The target is a bacterial type-5 uracil-DNA glycosylase, an enzyme that removes uracil from DNA.

Target sequence: MQKLNQKIIACERCPRLRRYCKEIATEKRRAFSHDIYWGKPVPNFGDSKAEIIVVGLAPAAHGGNRTGRMFTGDRSGDWLYRALYKAGFANQSKCIDIKDGLKLKNCMVTTVNHCAPPNNKPLPQEILNCQEYLDKTILETKPKAMVALGAIAWNAIYDYFRRQDLAPSPKPKFAHGKSFLSRDRIFVVGSYHPSQQNTFTKRLTEEMLDSVFSLLQKQIT

The site spans two helical stretches, around Glu132 to Leu139 and Tyr160 to Gln164, and the loop carrying Asp165 and Leu166. The binder is a nanobody, numbered sequentially along its chain.

Starting sequence: QVQLVESGGGLVQPGGSLRLSCAASGSALRYGRMGWYRQAPGEQRESVASMNYLGMAKYADSVKGRFTISRDNAKNTVALQMNSLKPEDTAVYYCHARGYPGDEELHYWGQGTQVTVSS

This is the structural model for those sequences.
Amino acid sequence: MQKLNQKIIACERCPRLRRYCKEIATEKRRAFSHDIYWGKPVPNFGDSKAEIIVVGLAPAAHGGNRTGRMFTGDRSGDWLYRALYKAGFANQSKCIDIKDGLKLKNCMVTTVNHCAPPNNKPLPQEILNCQEYLDKTILETKPKAMVALGAIAWNAIYDYFRRQDLAPSPKPKFAHGKSFLSRDRIFVVGSYHPSQQNTFTKRLTEEMLDSVFSLLQKQIT
Amino acid sequence: QVQLVESGGGLVQPGGSLRLSCAASGSALRYGRMGWYRQAPGEQRESVASMNYLGMAKYADSVKGRFTISRDNAKNTVALQMNSLKPEDTAVYYCHARGYPGDEELHYWGQGTQVTVSS
């Protein structure tokens, strides 16, 4: 895992995303004008021997791109780590920065793209450029279960199994609470992403997110 | 561009052994299934052995227990150890790889290497 994270941090495969991350790190948001932004590709976070992997979309421009840790320093992280803490996958619910003492237990957090994209919308080629890191994260962690946060993460996880002839057919459509089992018996469940839009509109509630992790915990016990 | 380069074919007596090797260029193939097909004169091309990136192998019934496929993901290579060779194994052996540049499945083929099992 350490070597994989070093390769992620050094990645330059997506010029548009690299430029955007650096520009955001220079310009900053007013609330964070005194911060030193990370501005680099954001590495995986968590237990390298985890039984579960959580797959998000990408770092937020003023979240993970600022703090250097997945889902850290924004609303989506507040929601995710609260749910992980309640389910016993984290030692605390607070996620402010890399020095806040947060440690994951039996959980790895990764994303489809390790660089913040403009408008939270990576291009198809950028997803393909970053695909290797997701695949290696799954291969090195050897999980029993996975959570897809949103449709892009769901499709990336399904396509990983499809390339290995391990995916169910037909392809299950993404929906909150939808699940499938790979032919090598890895359980995959989908969740709406805890984005500001989804949480603010109550498209995703705290109970809905907690239920995803409760279901997943039953699959690994 | 993707290129598959085979080596290791030749002439061998019945009961002998050969090892085929295939090296793939390009990064797209490291995540697809790789393996070997063969074609005897007048026959259709048939799957012999293949292995996914996780190391899960598939074998044709006619070669189980005699042939062993292996894969080095770091080098993008696949090898076929062929033991207890029979005249029926005489064919051109083709390296094959699947690539996935998105939703499309692409098939890549080597030029083939002749294996002849004859006394």

All structures and binding effects here are model predictions, and experiments might show otherwise. Each mutant is compared with the template, the best design so far, and its mutations carry forward only if it becomes the new template.

## Positions 28, 32 and 54

What happens with alanine 28 to threonine and glycine 32 to tyrosine in CDR1, plus leucine 54 to proline in CDR2? Predicted affinity decreases, and the template stays. In the template, Ala28 has no lasting contact, Gly32 grazes the target's Arg163, and Leu54 rests against the target's Leu139. The mutant cannot be placed reliably, so its contacts cannot tell us which mutation is responsible.

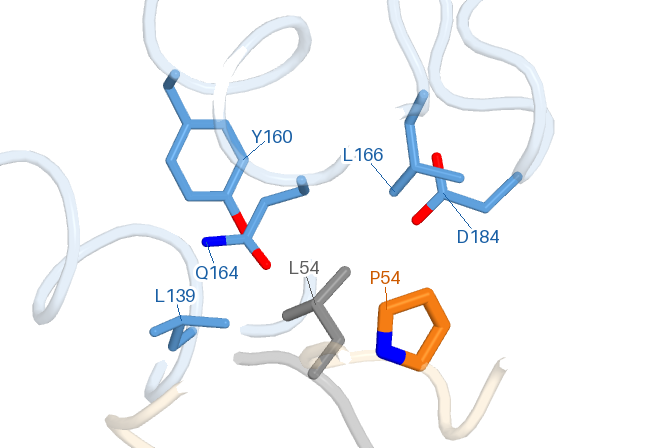
Leucine 54 to proline near the target's Leu139, Tyr160 and Gln164, with the old side chain gray, the new one orange and target residues blue. These views use one predicted model apiece and draw its polar contacts as dashes; some don't hold up in repeat predictions, and the text doesn't count them.

## Positions 32, 54 and 100

How do glycine 32 to asparagine, leucine 54 to phenylalanine and, in CDR3, tyrosine 100 to serine fare? Computed binding goes down sharply. The binder's Tyr100 lies against the target's Arg163, and serine is too small to cover that long side chain. This is one possible cost, but three residues change and no dependable pose emerges.

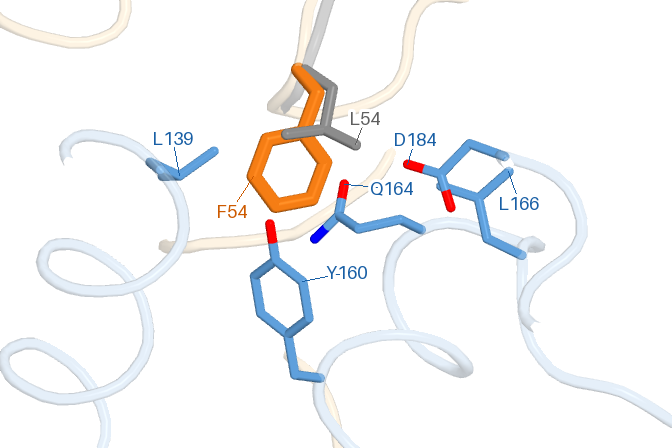
Leucine 54 to phenylalanine, laid onto the template's pose, near the target's Leu139, Tyr160 and Leu166.

## Positions 30 and 32

What about arginine 30 to isoleucine with glycine 32 to tyrosine? The pair is expected to hurt badly. The binder's Arg30 forms a salt bridge with the target's Glu132 but also sits near the like-charged Lys136. Isoleucine removes both the attraction and the repulsion, while tyrosine adds bulk to a flexible loop position. With the mutant's placement uncertain, these effects cannot be separated.

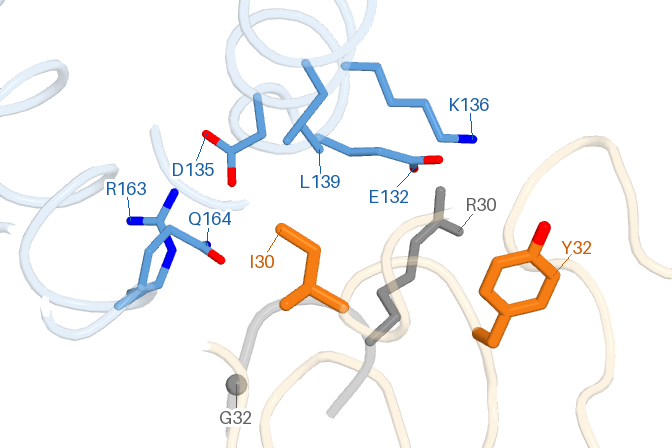
Arginine 30 to isoleucine and glycine 32 to tyrosine, with the target's Glu132, Lys136 and Arg163.

## Positions 31 and 32

What do tyrosine 31 to arginine and glycine 32 to arginine do? They are predicted to destabilize the complex greatly. The template's Tyr31 leans on the target's Glu132 and Asp135 and has a backbone hydrogen bond to Gln164. Arginine might seem to suit those acids, yet no convincing binding mode appears. Adding positive charge near the target's Arg163 may be unfavorable.

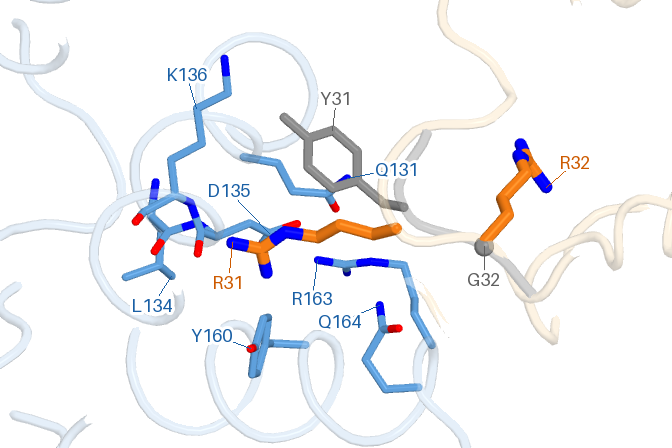
Tyrosine 31 to arginine and glycine 32 to arginine, laid onto the template's pose, near the target's Asp135, Arg163 and Gln164.

## Positions 33 and 54

What follows from arginine 33 to lysine in CDR1 and leucine 54 to tyrosine? Computed binding goes down. The binder's Arg33 makes a salt bridge with the target's Asp165, and lysine keeps the charge but offers fewer hydrogen-bonding options. Tyrosine, meanwhile, brings a larger, more polar group toward the target's Leu139. Either could matter, and the pose is too uncertain to decide.

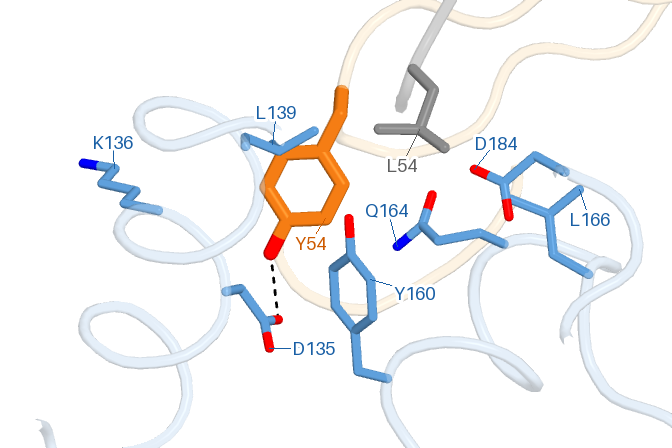
Leucine 54 to tyrosine, with the target's Leu139, Tyr160 and Leu166.

## Positions 31 and 33

What if tyrosine 31 to arginine is paired with arginine 33 to tyrosine? Predicted affinity decreases steeply. The swap preserves net charge but removes both the ring lying on the target's Glu132 and Asp135 and Arg33's ionic link to Asp165. No trustworthy pose results, which suggests that the location of a charge matters more than the total.

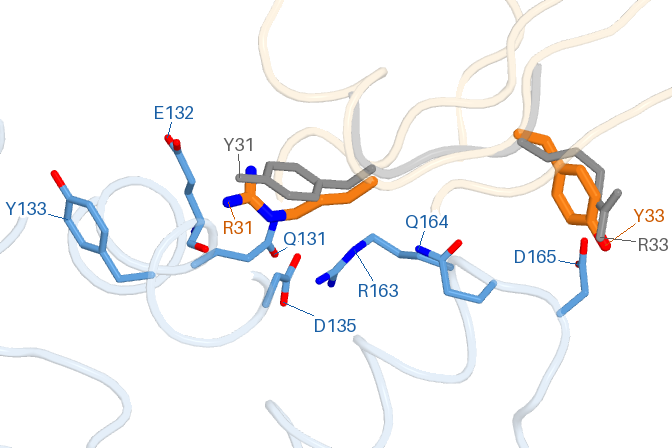
Tyrosine 31 to arginine and arginine 33 to tyrosine, laid onto the template's pose, near the target's Glu132, Asp135 and Asp165.

## Positions 53, 101 and 103

What comes of tyrosine 53 to glutamine in CDR2, with proline 101 to alanine and aspartate 103 to alanine in CDR3? Predicted affinity increases, and this mutant becomes the template.

Like the tyrosine, Gln53 touches the target's Leu139 and makes a backbone hydrogen bond to Gln164. It also packs against Gln164 and adds a hydrogen bond there, as suits an amide that can both donate and accept. Ala101 loses proline's faint touch on the target's Leu128, and position 103 still only brushes Arg162. In CDR1, Leu29 settles against the target's Glu132 and Lys136, while Tyr31 gives up its Glu132 contact and its bond to Gln164. Gln53 is the likeliest contributor, though it is not tested alone.

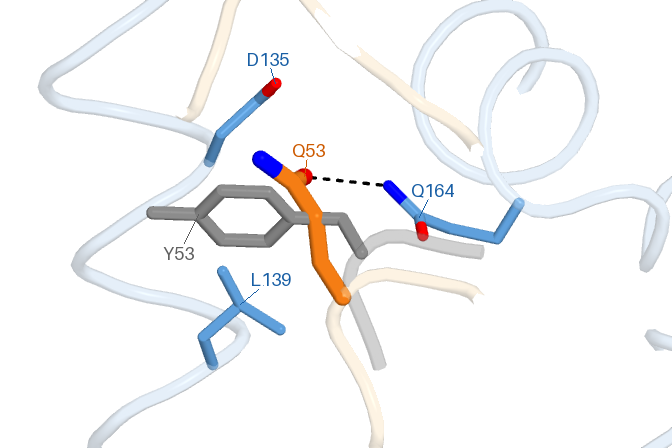
Tyrosine 53 to glutamine, with the target's Asp135, Leu139 and Gln164.

## Positions 33 and 58

How does the complex respond to arginine 33 to alanine and, in CDR2, lysine 58 to asparagine? Computed binding goes far down, so the template stands. The binder's Lys58 has no persistent contact, whereas Arg33 pairs with the target's Asp165. The mutant has no reliable pose, but losing that salt bridge with nothing to replace it is the more plausible cause.

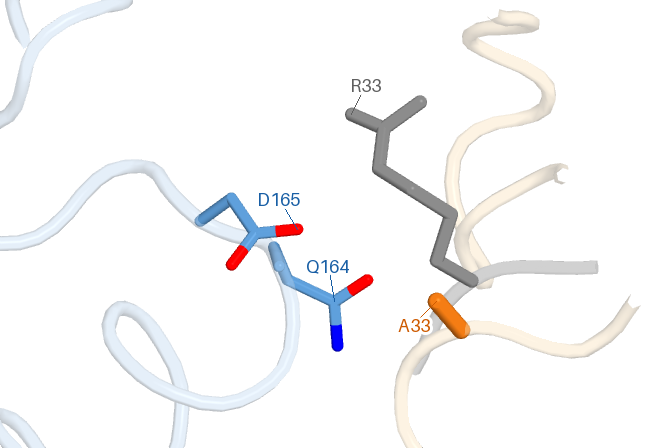
Arginine 33 to alanine, with the target's Gln164 and Asp165.

## Positions 98, 100 and 102

What is the effect of arginine 98 to glycine, tyrosine 100 to alanine and glycine 102 to serine, all in CDR3? A large decrease in affinity is predicted. The template's Arg98 forms a salt bridge with the target's Asp165 and a hydrogen bond to the Arg163 backbone. Tyr100 covers the target's Arg162 and Arg163, while Gly102 only skims Leu128 and Arg162. Removing both large side chains probably costs CDR3 its hold, and the mutant finds no clear position.

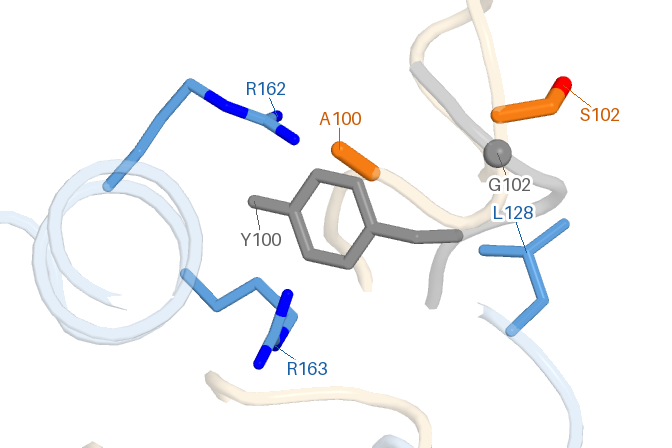
Tyrosine 100 to alanine and glycine 102 to serine, laid onto the template's pose, near the target's Leu128, Arg162 and Arg163.

## Positions 32 and 56

Where do glycine 32 to tyrosine and, in CDR2, methionine 56 to phenylalanine lead? They are predicted to destabilize the complex severely. The binder's flexible Met56 fits against the target's Leu166, and a rigid ring may adapt less well. However, the pose is unresolved, and Tyr32 also appears in two earlier mutants with lower predicted affinity, so phenylalanine cannot be singled out.

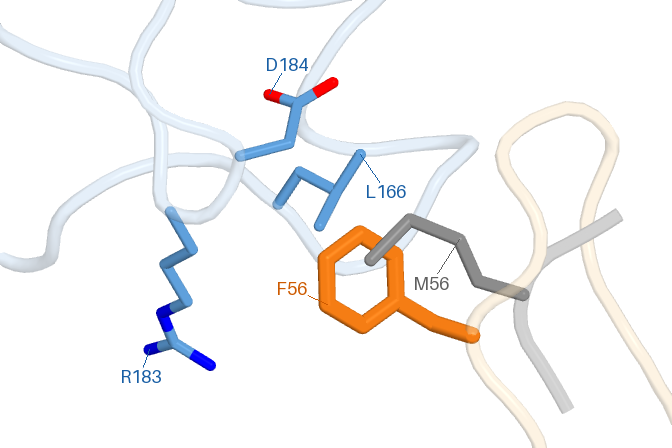
Methionine 56 to phenylalanine, with the target's Leu166, Arg183 and Asp184.

## Positions 28 and 103

What do alanine 28 to threonine and alanine 103 to proline bring? Computed binding is essentially unchanged, and neither is kept. Position 28 makes no sustained contact with either side chain, and Pro103 loses only alanine's marginal touch on the target's Arg162. Both positions seem peripheral enough to tolerate these changes.

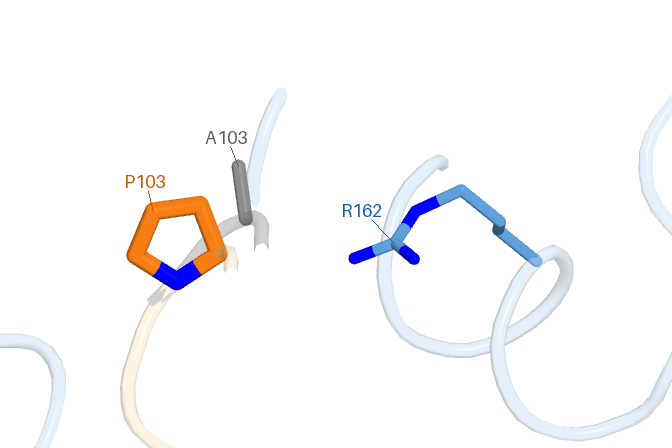
Alanine 103 to proline, with the target's Arg162.

## Positions 29, 54 and 100

How about leucine 29 to proline in CDR1, leucine 54 to valine and tyrosine 100 to methionine? The combination is expected to hurt. All three template residues touch the target: Leu29 at Glu132 and Lys136, Leu54 at Leu139 and Gln164, and Tyr100 at Arg162 and Arg163. Losing the flat ring or reshaping CDR1 could be costly, but without a credible pose the cause remains open.

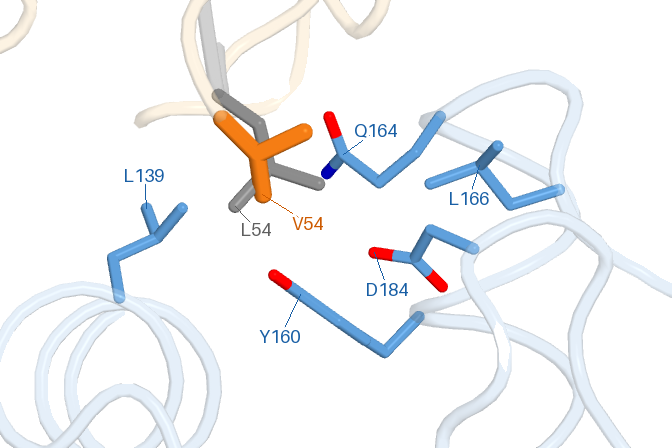
Leucine 54 to valine, with the target's Leu139, Gln164 and Leu166.

## Positions 52 and 98

What results from asparagine 52 to arginine in CDR2 and arginine 98 to glutamine? Predicted affinity decreases drastically. The binder's compact Asn52 nestles against the target's Gln164 and hydrogen bonds to its backbone, a role for which arginine may be too long. Glutamine also cannot reproduce Arg98's salt bridge with the target's Asp165. The mutant is not placed with confidence, so either loss may dominate.

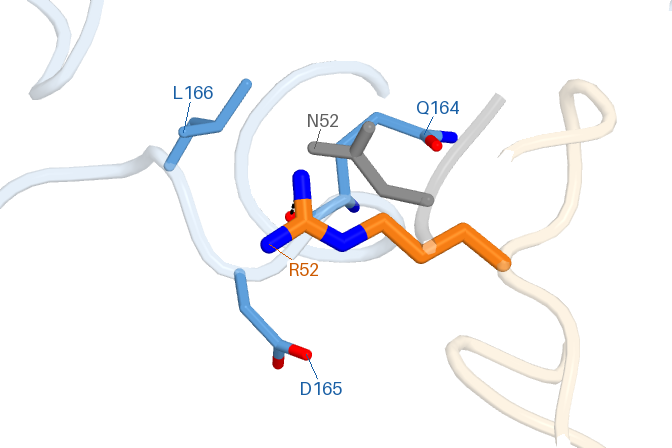
Asparagine 52 to arginine, with the target's Gln164, Asp165 and Leu166.

## Positions 32, 33 and 54

What happens with glycine 32 to tyrosine, arginine 33 to tyrosine and leucine 54 to histidine? Predicted affinity holds about level, and the template is retained.

The binder shifts on the target. Tyr33 replaces the salt bridge with a hydrogen bond to Asp165 and packing on Gln164 and Asp165. His54 leaves Leu139 and Gln164 to lie against Tyr160, Leu166 and Asp184, hydrogen bonding to Tyr160 and Asp184. Tyr32 makes no lasting contact. The binder's Arg30 and Tyr31 reach the target's Glu140, and Tyr31 also meets Lys136, but Leu29's packing and Gln53's backbone bond disappear. Gains and losses appear to balance, so Gly32 and Arg33 are replaceable in this different pose.

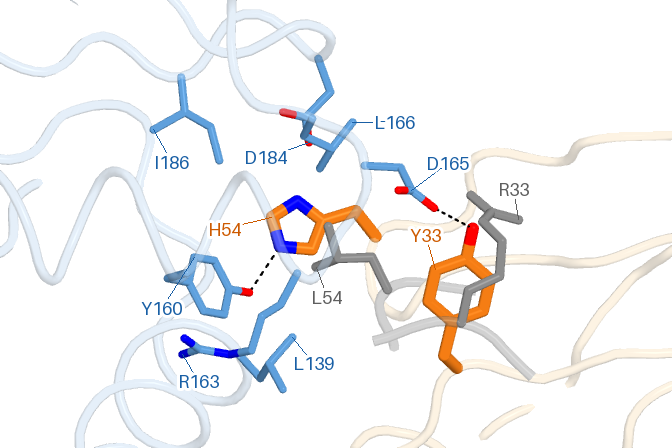
Leucine 54 to histidine and arginine 33 to tyrosine, with the target's Tyr160, Asp165 and Asp184.

## Positions 54 and 103

How do leucine 54 to proline and alanine 103 to proline fare together? Computed binding goes up, giving a new template. Pro54 packs against the target's Leu139 and Gln164 just as leucine does, and Pro103 remains at the fringe of Arg162, so the contacts do not explain the gain. Proline restricts the backbone and may hold a loop in its binding shape. Neither mutation brings a predicted gain in its earlier combination, so context evidently matters.

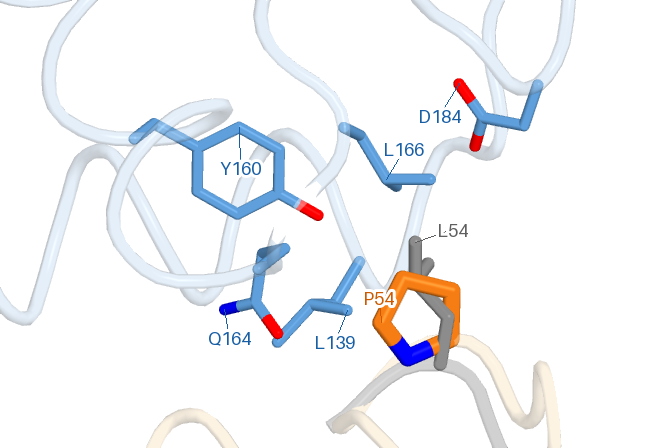
Leucine 54 to proline, with the target's Leu139, Tyr160 and Gln164.

## Positions 28 and 30

What about alanine 28 to threonine with arginine 30 to isoleucine? The pair is expected to help, and both are kept. In this template Arg30 no longer holds a steady contact, so there is no salt bridge to lose. Ile30 packs against the target's Gln131 and Glu132, whose side chains have nonpolar stems, and Thr28 lightly touches Glu132. Leu29 leaves the target's Lys136, and Tyr100 leaves Arg162.

The new packing points to Ile30, although it is not isolated. Its earlier large predicted loss comes alongside Tyr32, in a template where Arg30 still pairs with Glu132.

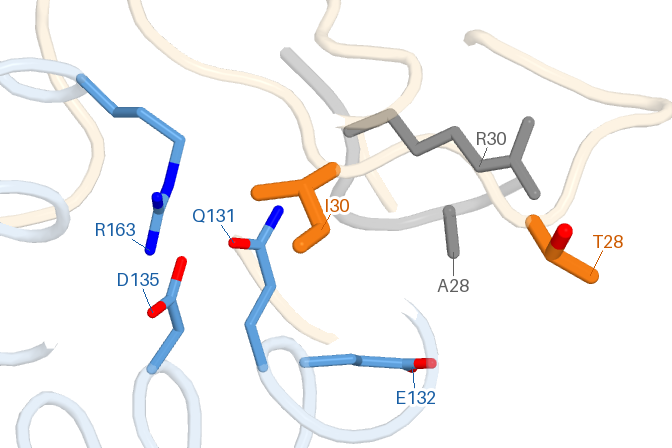
Arginine 30 to isoleucine and alanine 28 to threonine, with the target's Gln131, Glu132 and Asp135.

## The best design

This last mutant is the best overall. It carries Thr28, Ile30, Gln53, Pro54, Ala101 and Pro103, and its predicted affinity is far above that of the start, with moderate confidence in the modelled interface.

Final sequence: QVQLVESGGGLVQPGGSLRLSCAASGSTLIYGRMGWYRQAPGEQRESVASMNQPGMAKYADSVKGRFTISRDNAKNTVALQMNSLKPEDTAVYYCHARGYAGPEELHYWGQGTQVTVSS

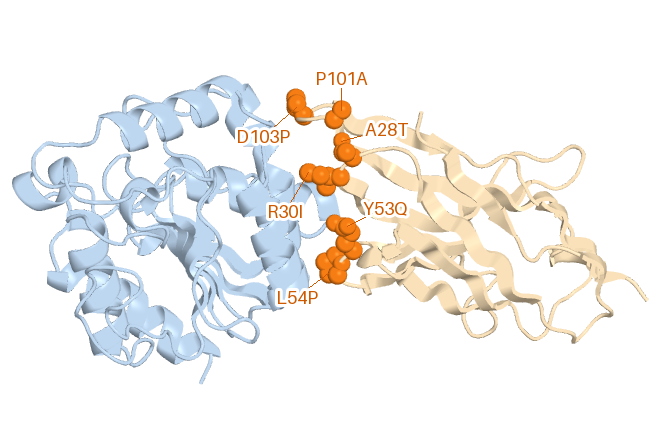
The final complex, with the target pale blue, the binder pale orange and side chains that differ from the start as orange spheres.

## What this target wants

The predictions favor a binder centered on the target's Arg163, Gln164 and Asp165. Arginines at binder positions 33 and 98 pair with Asp165. Amides at 52 and 53 hydrogen bond to Gln164, and tyrosine at 100 lies on Arg163 and bonds to its backbone.

Around this polar center they favor modest nonpolar side chains: isoleucine at 30 against the target's Gln131 and Glu132, proline at 54 against Leu139 and Gln164, and methionine at 56 against Leu166 and Asp184. Binder positions 28, 101 and 103 make little direct contact.

The predictions argue against stripping the side chains at 33, 98 or 100, or adding arginine at 31, 32 or 52. Replacing Gly32 is also risky, as it is tolerated only once, in a shifted pose. Because every mutant combines changes, these preferences are inferences that may depend on the surrounding residues.